User: The target is dethiobiotin synthase from Pasteurellaceae.

Target sequence: MGKVLFVSGIDTDIGKSIATGYYAKHLMQQGYSVITQKMVQTGCQDISTDIIVHRKIQGIALTEEDRQGITCPYLFDYPCSPHLSARLQQTCIDEKTIEKSTALLAQNYDYVLLEGAGA

Starting minibinder: GRIVSVLVAELDGAGNFTRVFRVNVYLNFDEDDDVPIAHATADEDADEPIEVVSLGERPLSERQARRLRRRARRNARHYSPAEARALYEASLR

The two are predicted to dock like this:
């Protein structure tokens, strides 16, 4: 069962996804299997742009979990807050859905980096 | 260069935040493009670890790494599991 690490910005928002990606790469260079996960991504269609950034930094292709949406359970078009985006798409963000996705990833990776939305 | 800091909190099987630490990424920009070059180092001596992660193929010298760790420590504050929980919940809003 892999470790789950929640990652959040603390000073500025600039580079949070870059920092998450490089922390993932750092752990991979130590010999661990590592995947990143978003809780929510807004302002995106198809695949989370933050996940794409992470995979580029890690030096790997999009994974099966990425294609299945497991690494970003809530992906919204509207470039606004998660709560408002969910309302505009007539859905609710369910924390249990996020937790289930995290647990699935932790079965297959030594580390799961769960990146929070925003700062 | 520039440091990007993120909070990192371990989430246990019960959904509780346990260990809380910081990861600092030093961005060492190449003057000829916008792609950052960064390097990572870890502070193995801290009670609450401060980890510096850098980009790129150019490792920091030991002196540079020590300087960055000291700078990060001077600016560090300790984050509690409760603060990590608050940030987690804010991510859903």

Expert: Every structure and binding change here is a computed prediction, with no measurement to confirm it.

User: The first variant swaps binder E to R at position 51 and R to Y at position 85. E51 grazes target H26, and R85 forms a salt bridge with target E95. Keep or toss, on predicted binding?

Expert: Toss; predicted binding worsens sharply. Neither new residue holds a contact, and the binder shifts. Losing the charge pair may contribute, though the swaps are not tested separately.

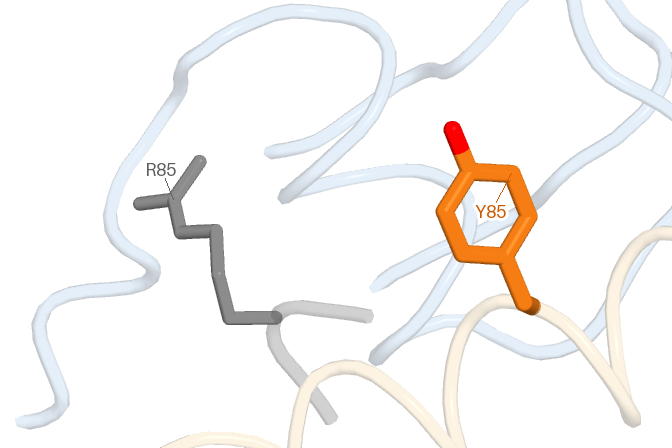
R to Y at position 85, old binder overlaid on the new pose, with the old side chain gray, the new orange, and no target residue (otherwise blue) close enough to draw. Only one of the repeated predictions is pictured each time, with dashes for its possible hydrogen bonds; some don't hold up in repeat predictions, and the text doesn't count them.

User: Next come V to T at positions 6 and 23, F to Y at 17, and Y to V at 88. On the target, V6 meets V7, S8 and K16; V23 meets Y23; F17 meets F6; and Y88 meets F6, M39 and E95. Can this variant out-bind the parent sequence in the model?

Expert: No, it is predicted to fall far short, with no reliable placement. Making three nonpolar contacts more polar while shrinking Y88 probably erodes the hydrophobic interface.

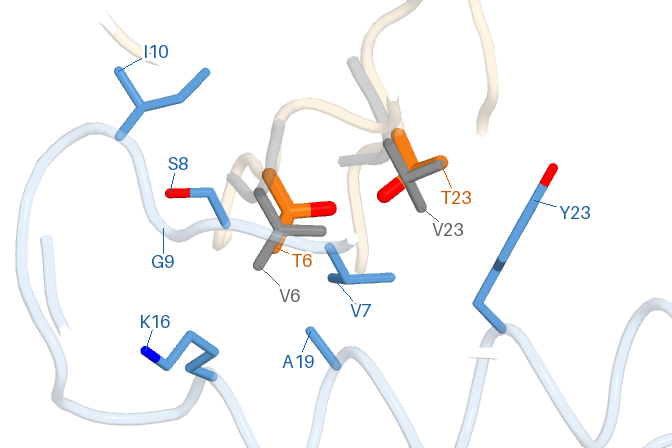
V to T at positions 6 and 23, with target V7, S8, K16, A19 and Y23.

User: Consider R to M at position 2, V to L at 4, E to R at 51, and Y to A at 88. R2 and E51 skim target I14 and H26, V4 rests on target G15, and Y88 hydrogen-bonds to target E95. True or false: this strengthens predicted binding.

Expert: False; predicted binding gets much weaker. The binder sits differently, and of the new residues only L4 finds a partner, target I18. Removing the large tyrosine ring is a plausible cause.

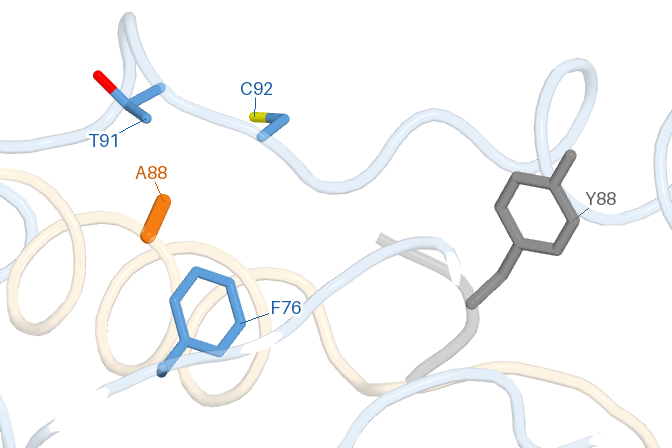
Y to A at position 88, old binder overlaid on the new pose, with target F76, T91 and C92.

User: Take R to K at position 2, L to Q at 87, Y to S at 88, and L to F at 92. R2 brushes target I14, while the three helix residues together cover target F6, S8, M39 and E95. State whether this is favourable for modelled binding.

Expert: Unfavourable, as modelled. The binder docks differently, and no new residue keeps a steady contact. Polar glutamine and serine likely suit the greasy patch around target F6 and M39 poorly.

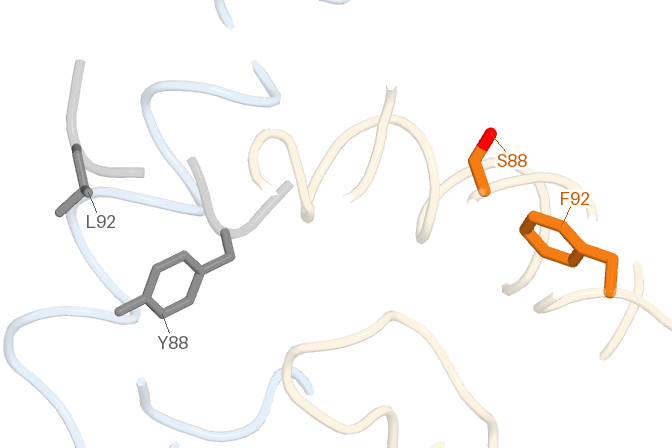
L to F at position 92 and Y to S at 88, old binder overlaid on the new pose, with no target residue close enough to draw.

User: What about F to W at position 17 and R to V at 93? F17 leans on target F6, and R93 makes a backbone hydrogen bond with target H83. Keep or toss?

Expert: Toss; computed binding worsens. W17 still reaches target F6, but V93 only grazes target P82 and H83. The lost backbone bond may be the cost.

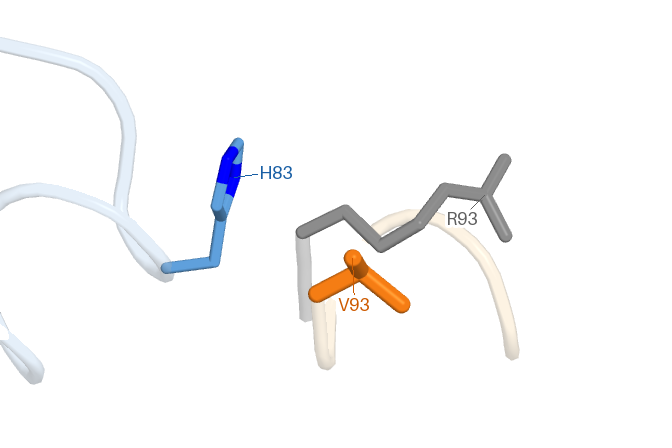
R to V at position 93, with target H83.

User: Now S to A at position 5, L to R at 7, E to M at 51, and L to P at 92. S5 and L7 touch target I10, E51 skims target H26, and L92 meets target M39 and E95. Is this variant expected to out-bind the parent sequence?

Expert: No, it is expected to fall short. M51 gains target Y23 and H26, and P92 retains the leucine's partners. R7 keeps a backbone bond to target S8 but loses target I10, which A5 hardly reaches. Uncovering that isoleucine, or straining the helix with proline, could outweigh the gains.

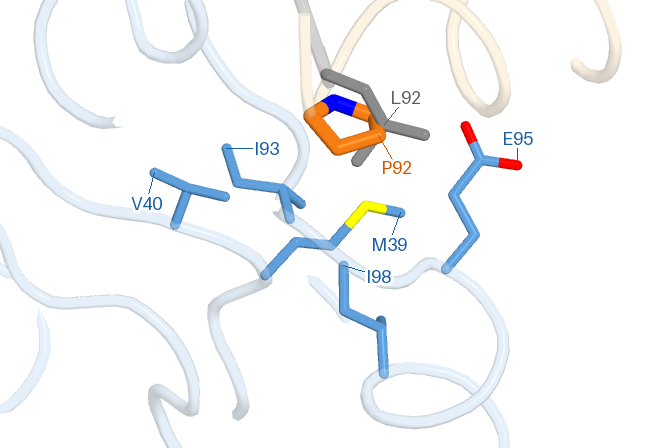
L to P at position 92, with target M39, V40, I93, E95 and I98.

User: Suppose we swap F to L at position 17, against target F6, and N to P at 75, which has no steady target contact. True or false: predicted binding strengthens.

Expert: False; it is predicted to weaken greatly, and no dependable arrangement emerges. Position 75 lies in a binder helix, so proline, which lacks a backbone hydrogen-bond donor, may disturb the fold.

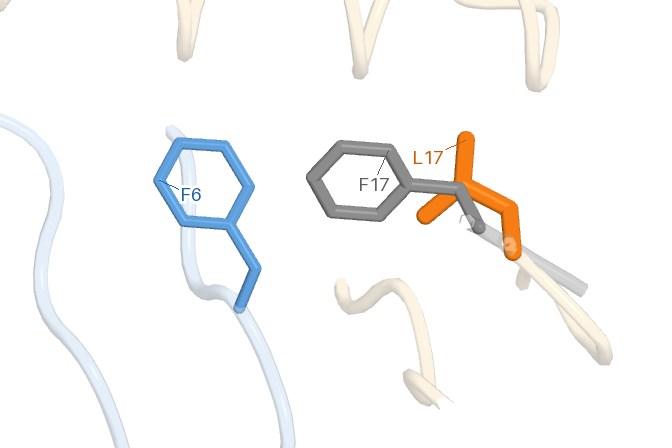
F to L at position 17, with target F6.

User: Another variant has F to I at position 17 and L to Y at 55. Both sit in loops, F17 touching target F6 and L55 lacking a steady partner. Favourable or unfavourable?

Expert: Neither; it looks neutral in the prediction, so the parent sequence stays. Neither new residue holds the target, but binder A9 and V25 gain contacts with target F6 and Y22, respectively. The ring at 17 seems dispensable here.

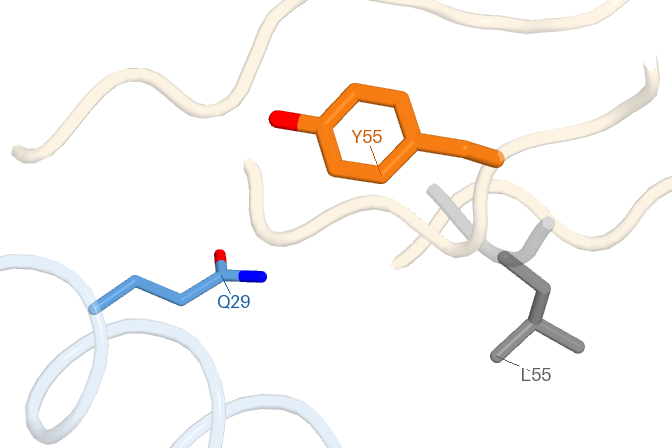
L to Y at position 55, old binder overlaid on the new pose, with target Q29.

User: Next are E to A at position 10, S to A at 54, Y to M at 79, and R to N at 93. E10 touches target L5, S54 has no stable partner, Y79 touches target I10, and R93 bonds to target H83. Keep or toss?

Expert: Toss; modelled binding worsens. A10 and N93 make only glancing contacts, and A54 and M79 make no lasting ones. Binder R22 also leaves target I10, so several small losses probably add up.

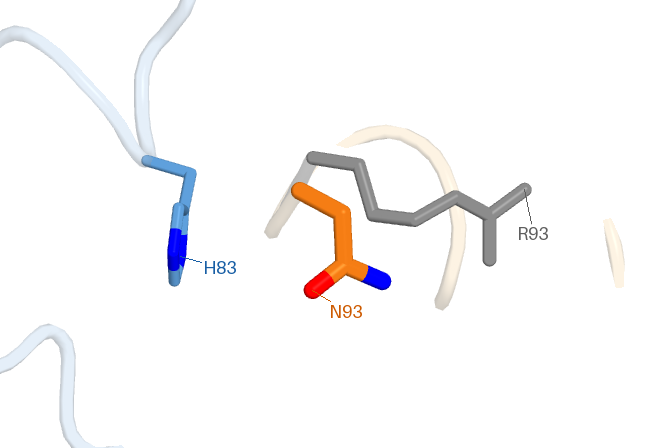
R to N at position 93, with target H83.

User: Try Y to A at position 88 and R to F at 93. Y88 lies against target F6, M39 and E95, and R93 bonds to target H83. Can this out-bind the parent sequence in the prediction?

Expert: No, its predicted binding falls far short. The binder shifts, A88 holds nothing, and F93 rests against target H83 without the backbone bond. Alanine is probably too small to anchor the helix.

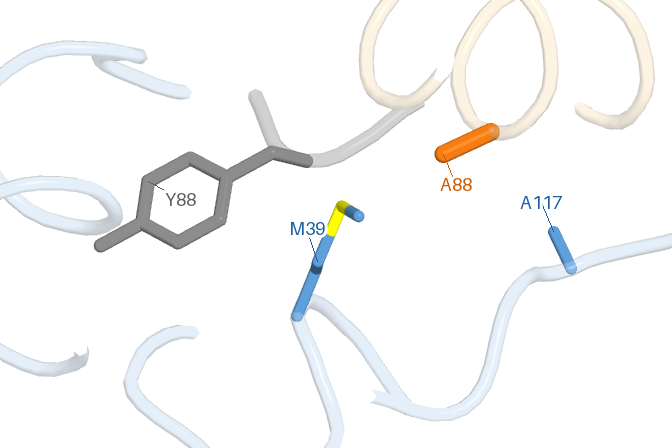
Y to A at position 88, old binder overlaid on the new pose, with target M39 and A117.

User: In that helix, take A to N at position 84 and L to F at 87. A84 grazes target F6, and L87 contacts target F6 and S8. True or false: computed binding strengthens.

Expert: False; computed binding gets much weaker. N84 only brushes those two residues, and F87 keeps just target F6. Binder positions 5 to 7 also lose contacts, suggesting that the added bulk disturbs the first strand's fit.

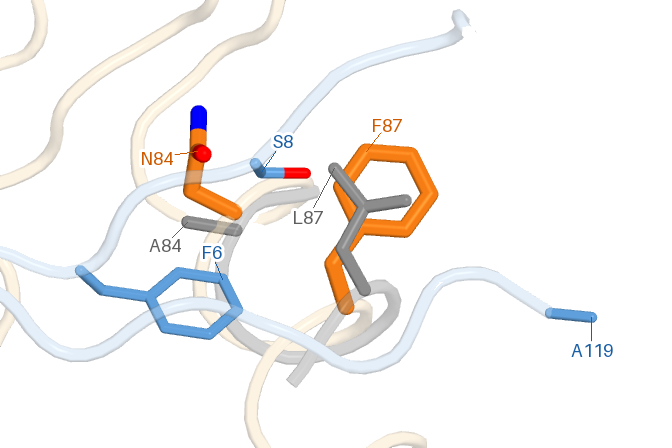
L to F at position 87 and A to N at 84, with target F6, S8 and A119.

User: Consider A to L at position 9, V to I at 23, V to T at 53, and R to K at 93. A9 and R93 make backbone bonds with target F6 and H83, V23 touches target Y23, and V53 has no steady contact. State whether this is favourable.

Expert: Strongly unfavourable, by prediction. The binder cannot be placed with confidence, so contacts offer no explanation. One guess is that leucine crowds the strand pairing at position 9.

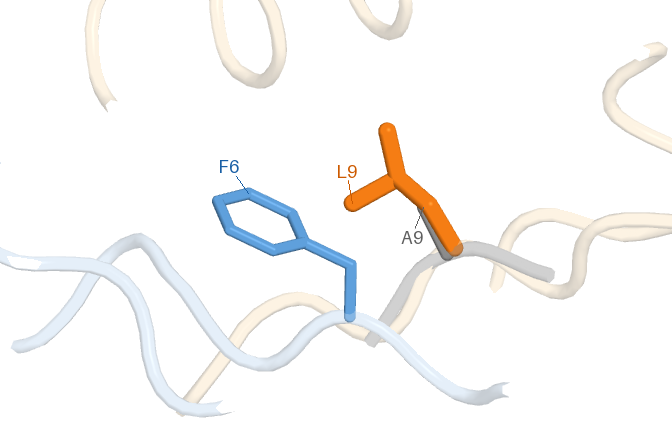
A to L at position 9, with target F6.

User: Now V to I at position 6, A to T at 9, L to R at 55, and L to G at 92. V6 meets target V7, S8 and K16, A9 pairs with target F6, L55 is unengaged, and L92 meets target M39 and E95. Keep or toss?

Expert: Toss; predicted binding drops steeply, with no trustworthy pose. Larger strand residues may fit poorly, while glycine removes a hydrophobic side chain and tends to loosen helices.

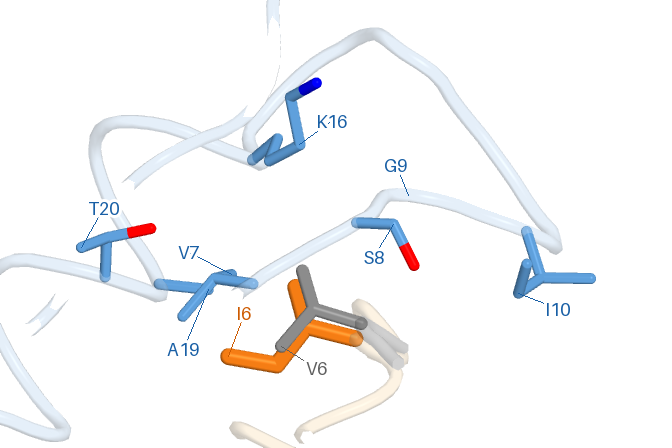
V to I at position 6, with target V7, S8, K16, A19 and T20.

User: Here we have V to L at position 4, S to E at 5, L to I at 55, and Y to V at 88. V4 and S5 touch target G15 and I10, L55 has no steady partner, and Y88 covers target F6, M39 and E95. Is this predicted to out-bind the parent sequence?

Expert: No, it is predicted to fall far short, and its placement is uncertain. Valine lacks tyrosine's reach and suits helices poorly, though the other swaps may share the blame.

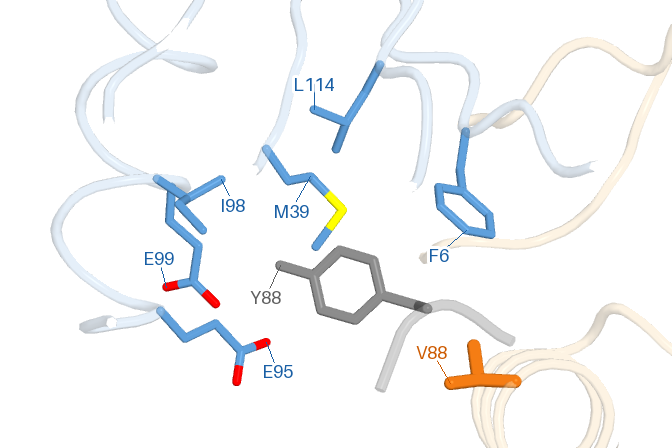
Y to V at position 88, variant overlaid on the earlier pose, with target F6, M39, E95 and L114.

User: Take V to P at position 23 and Y to F at 88. V23 touches target Y23, and Y88 adds a hydrogen bond with target E95 to its ring contacts. True or false: modelled binding strengthens.

Expert: False; modelled binding gets weaker. Both new residues keep their neighbours, but F88 loses the hydrogen bond. Either the missing hydroxyl or a proline in the second strand could be responsible.

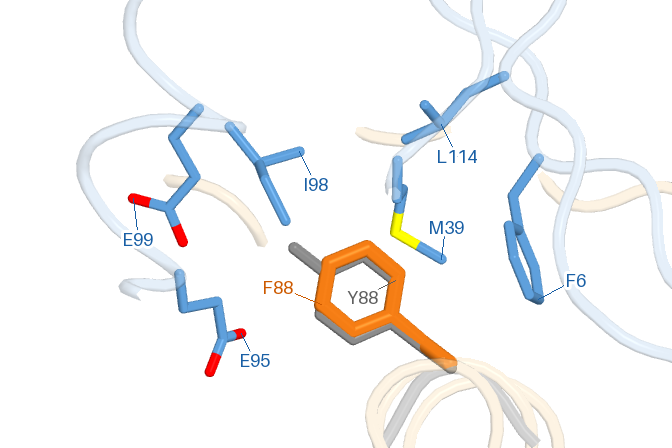
Y to F at position 88, with target F6, M39, E95 and L114.

User: Next are L to I at position 11 and P to I at 36. L11 touches target V4 and bonds to its backbone, while P36 has no lasting target contact. Favourable or unfavourable?

Expert: Favourable in the prediction, so both swaps enter the parent sequence. I11 keeps its hold on target V4 and adds target F6, while I36 stays unengaged. Binder V4, V25 and L27 gain target A19, Y22 and I18, respectively. Isoleucine favours strands, so either swap may steady the binder's sheet.

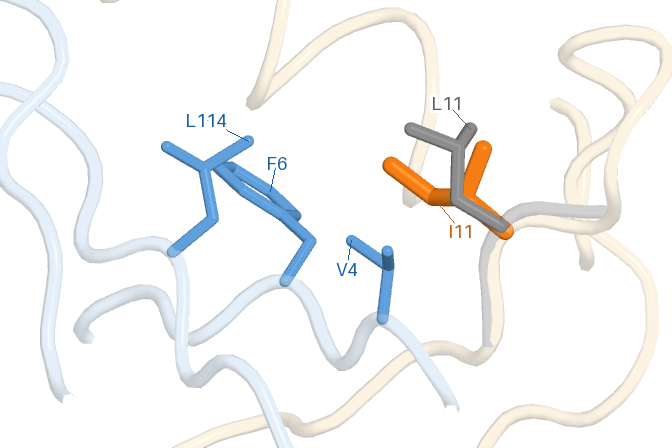
L to I at position 11, with target V4, F6 and L114.

User: On that parent sequence, swap A to E at position 9 and V to A at 25. A9 pairs with target F6, and V25 touches target A19 and Y22. Keep or toss?

Expert: Toss; expected binding worsens greatly. E9 keeps the backbone bond and lies against target F6, but A25 loses both partners. A charge beside a hydrophobic ring and a gap over the target helix are both plausible costs.

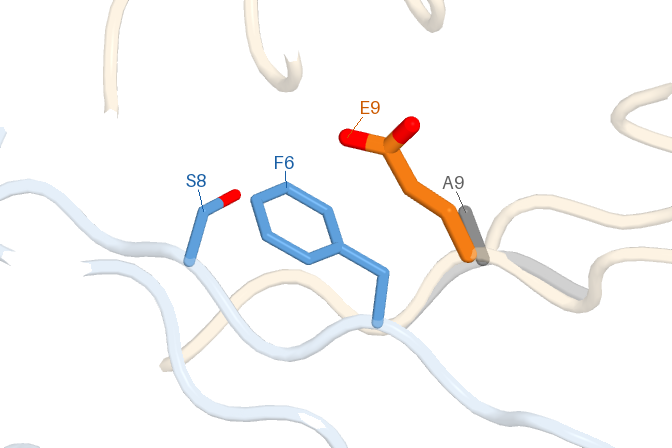
A to E at position 9, with target F6 and S8.

User: Consider A to I at position 40, P to V at 49, L to V at 55, and E to D at 57. Only L55 steadily touches the target in this parent sequence, at Y22 and H26. Can the variant out-bind it in the model?

Expert: Yes, it is predicted to, and all four swaps are kept. V55 meets target K25, and binder H39 gains target H26. The other three make no steady contact, so any benefit from them is probably indirect, perhaps through I40 and V49 firming up their strands.

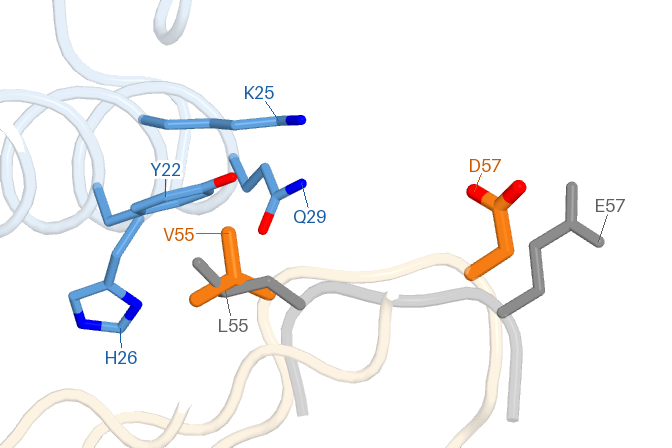
L to V at position 55 and E to D at 57, with target Y22, K25, H26 and Q29.

User: Which design comes out best overall?

Expert: That one, which is predicted to bind far better than the start. It carries I11, I36, I40, V49, V55 and D57.

Final sequence: GRIVSVLVAEIDGAGNFTRVFRVNVYLNFDEDDDVIIAHITADEDADEVIEVVSVGDRPLSERQARRLRRRARRNARHYSPAEARALYEASLR

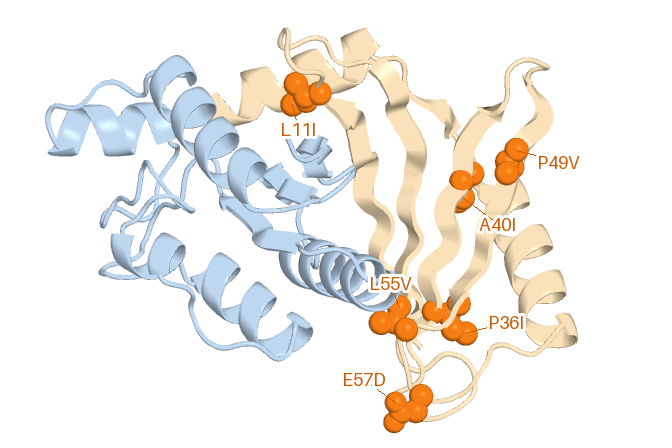
The final complex, target pale blue and binder pale orange, with side chains that differ from the start as orange spheres.

User: What does this target want from a binder?

Expert: The predictions favour a strand whose positions 7, 9 and 11 make backbone bonds with target S8, F6 and V4, with valine at 6, alanine at 9 and isoleucine at 11. They also favour a largely hydrophobic sheet face, where binder V23, V25, L27, I37 and H39 cover target I18, A19, Y22, Y23 and H26.

On the binder's helix, they favour L87, Y88 and L92 over target F6 and M39, with the tyrosine bonding to target E95. Nearby, binder S91 and R93 bond to the backbone of target A117 and H83.

Because swaps always come in groups, each single-position preference is an inference. With that caveat, the predictions favour branched hydrophobic residues over proline in strands, and argue against shrinking position 88, enlarging position 9, making hydrophobic contacts polar, or putting proline or glycine into the helices.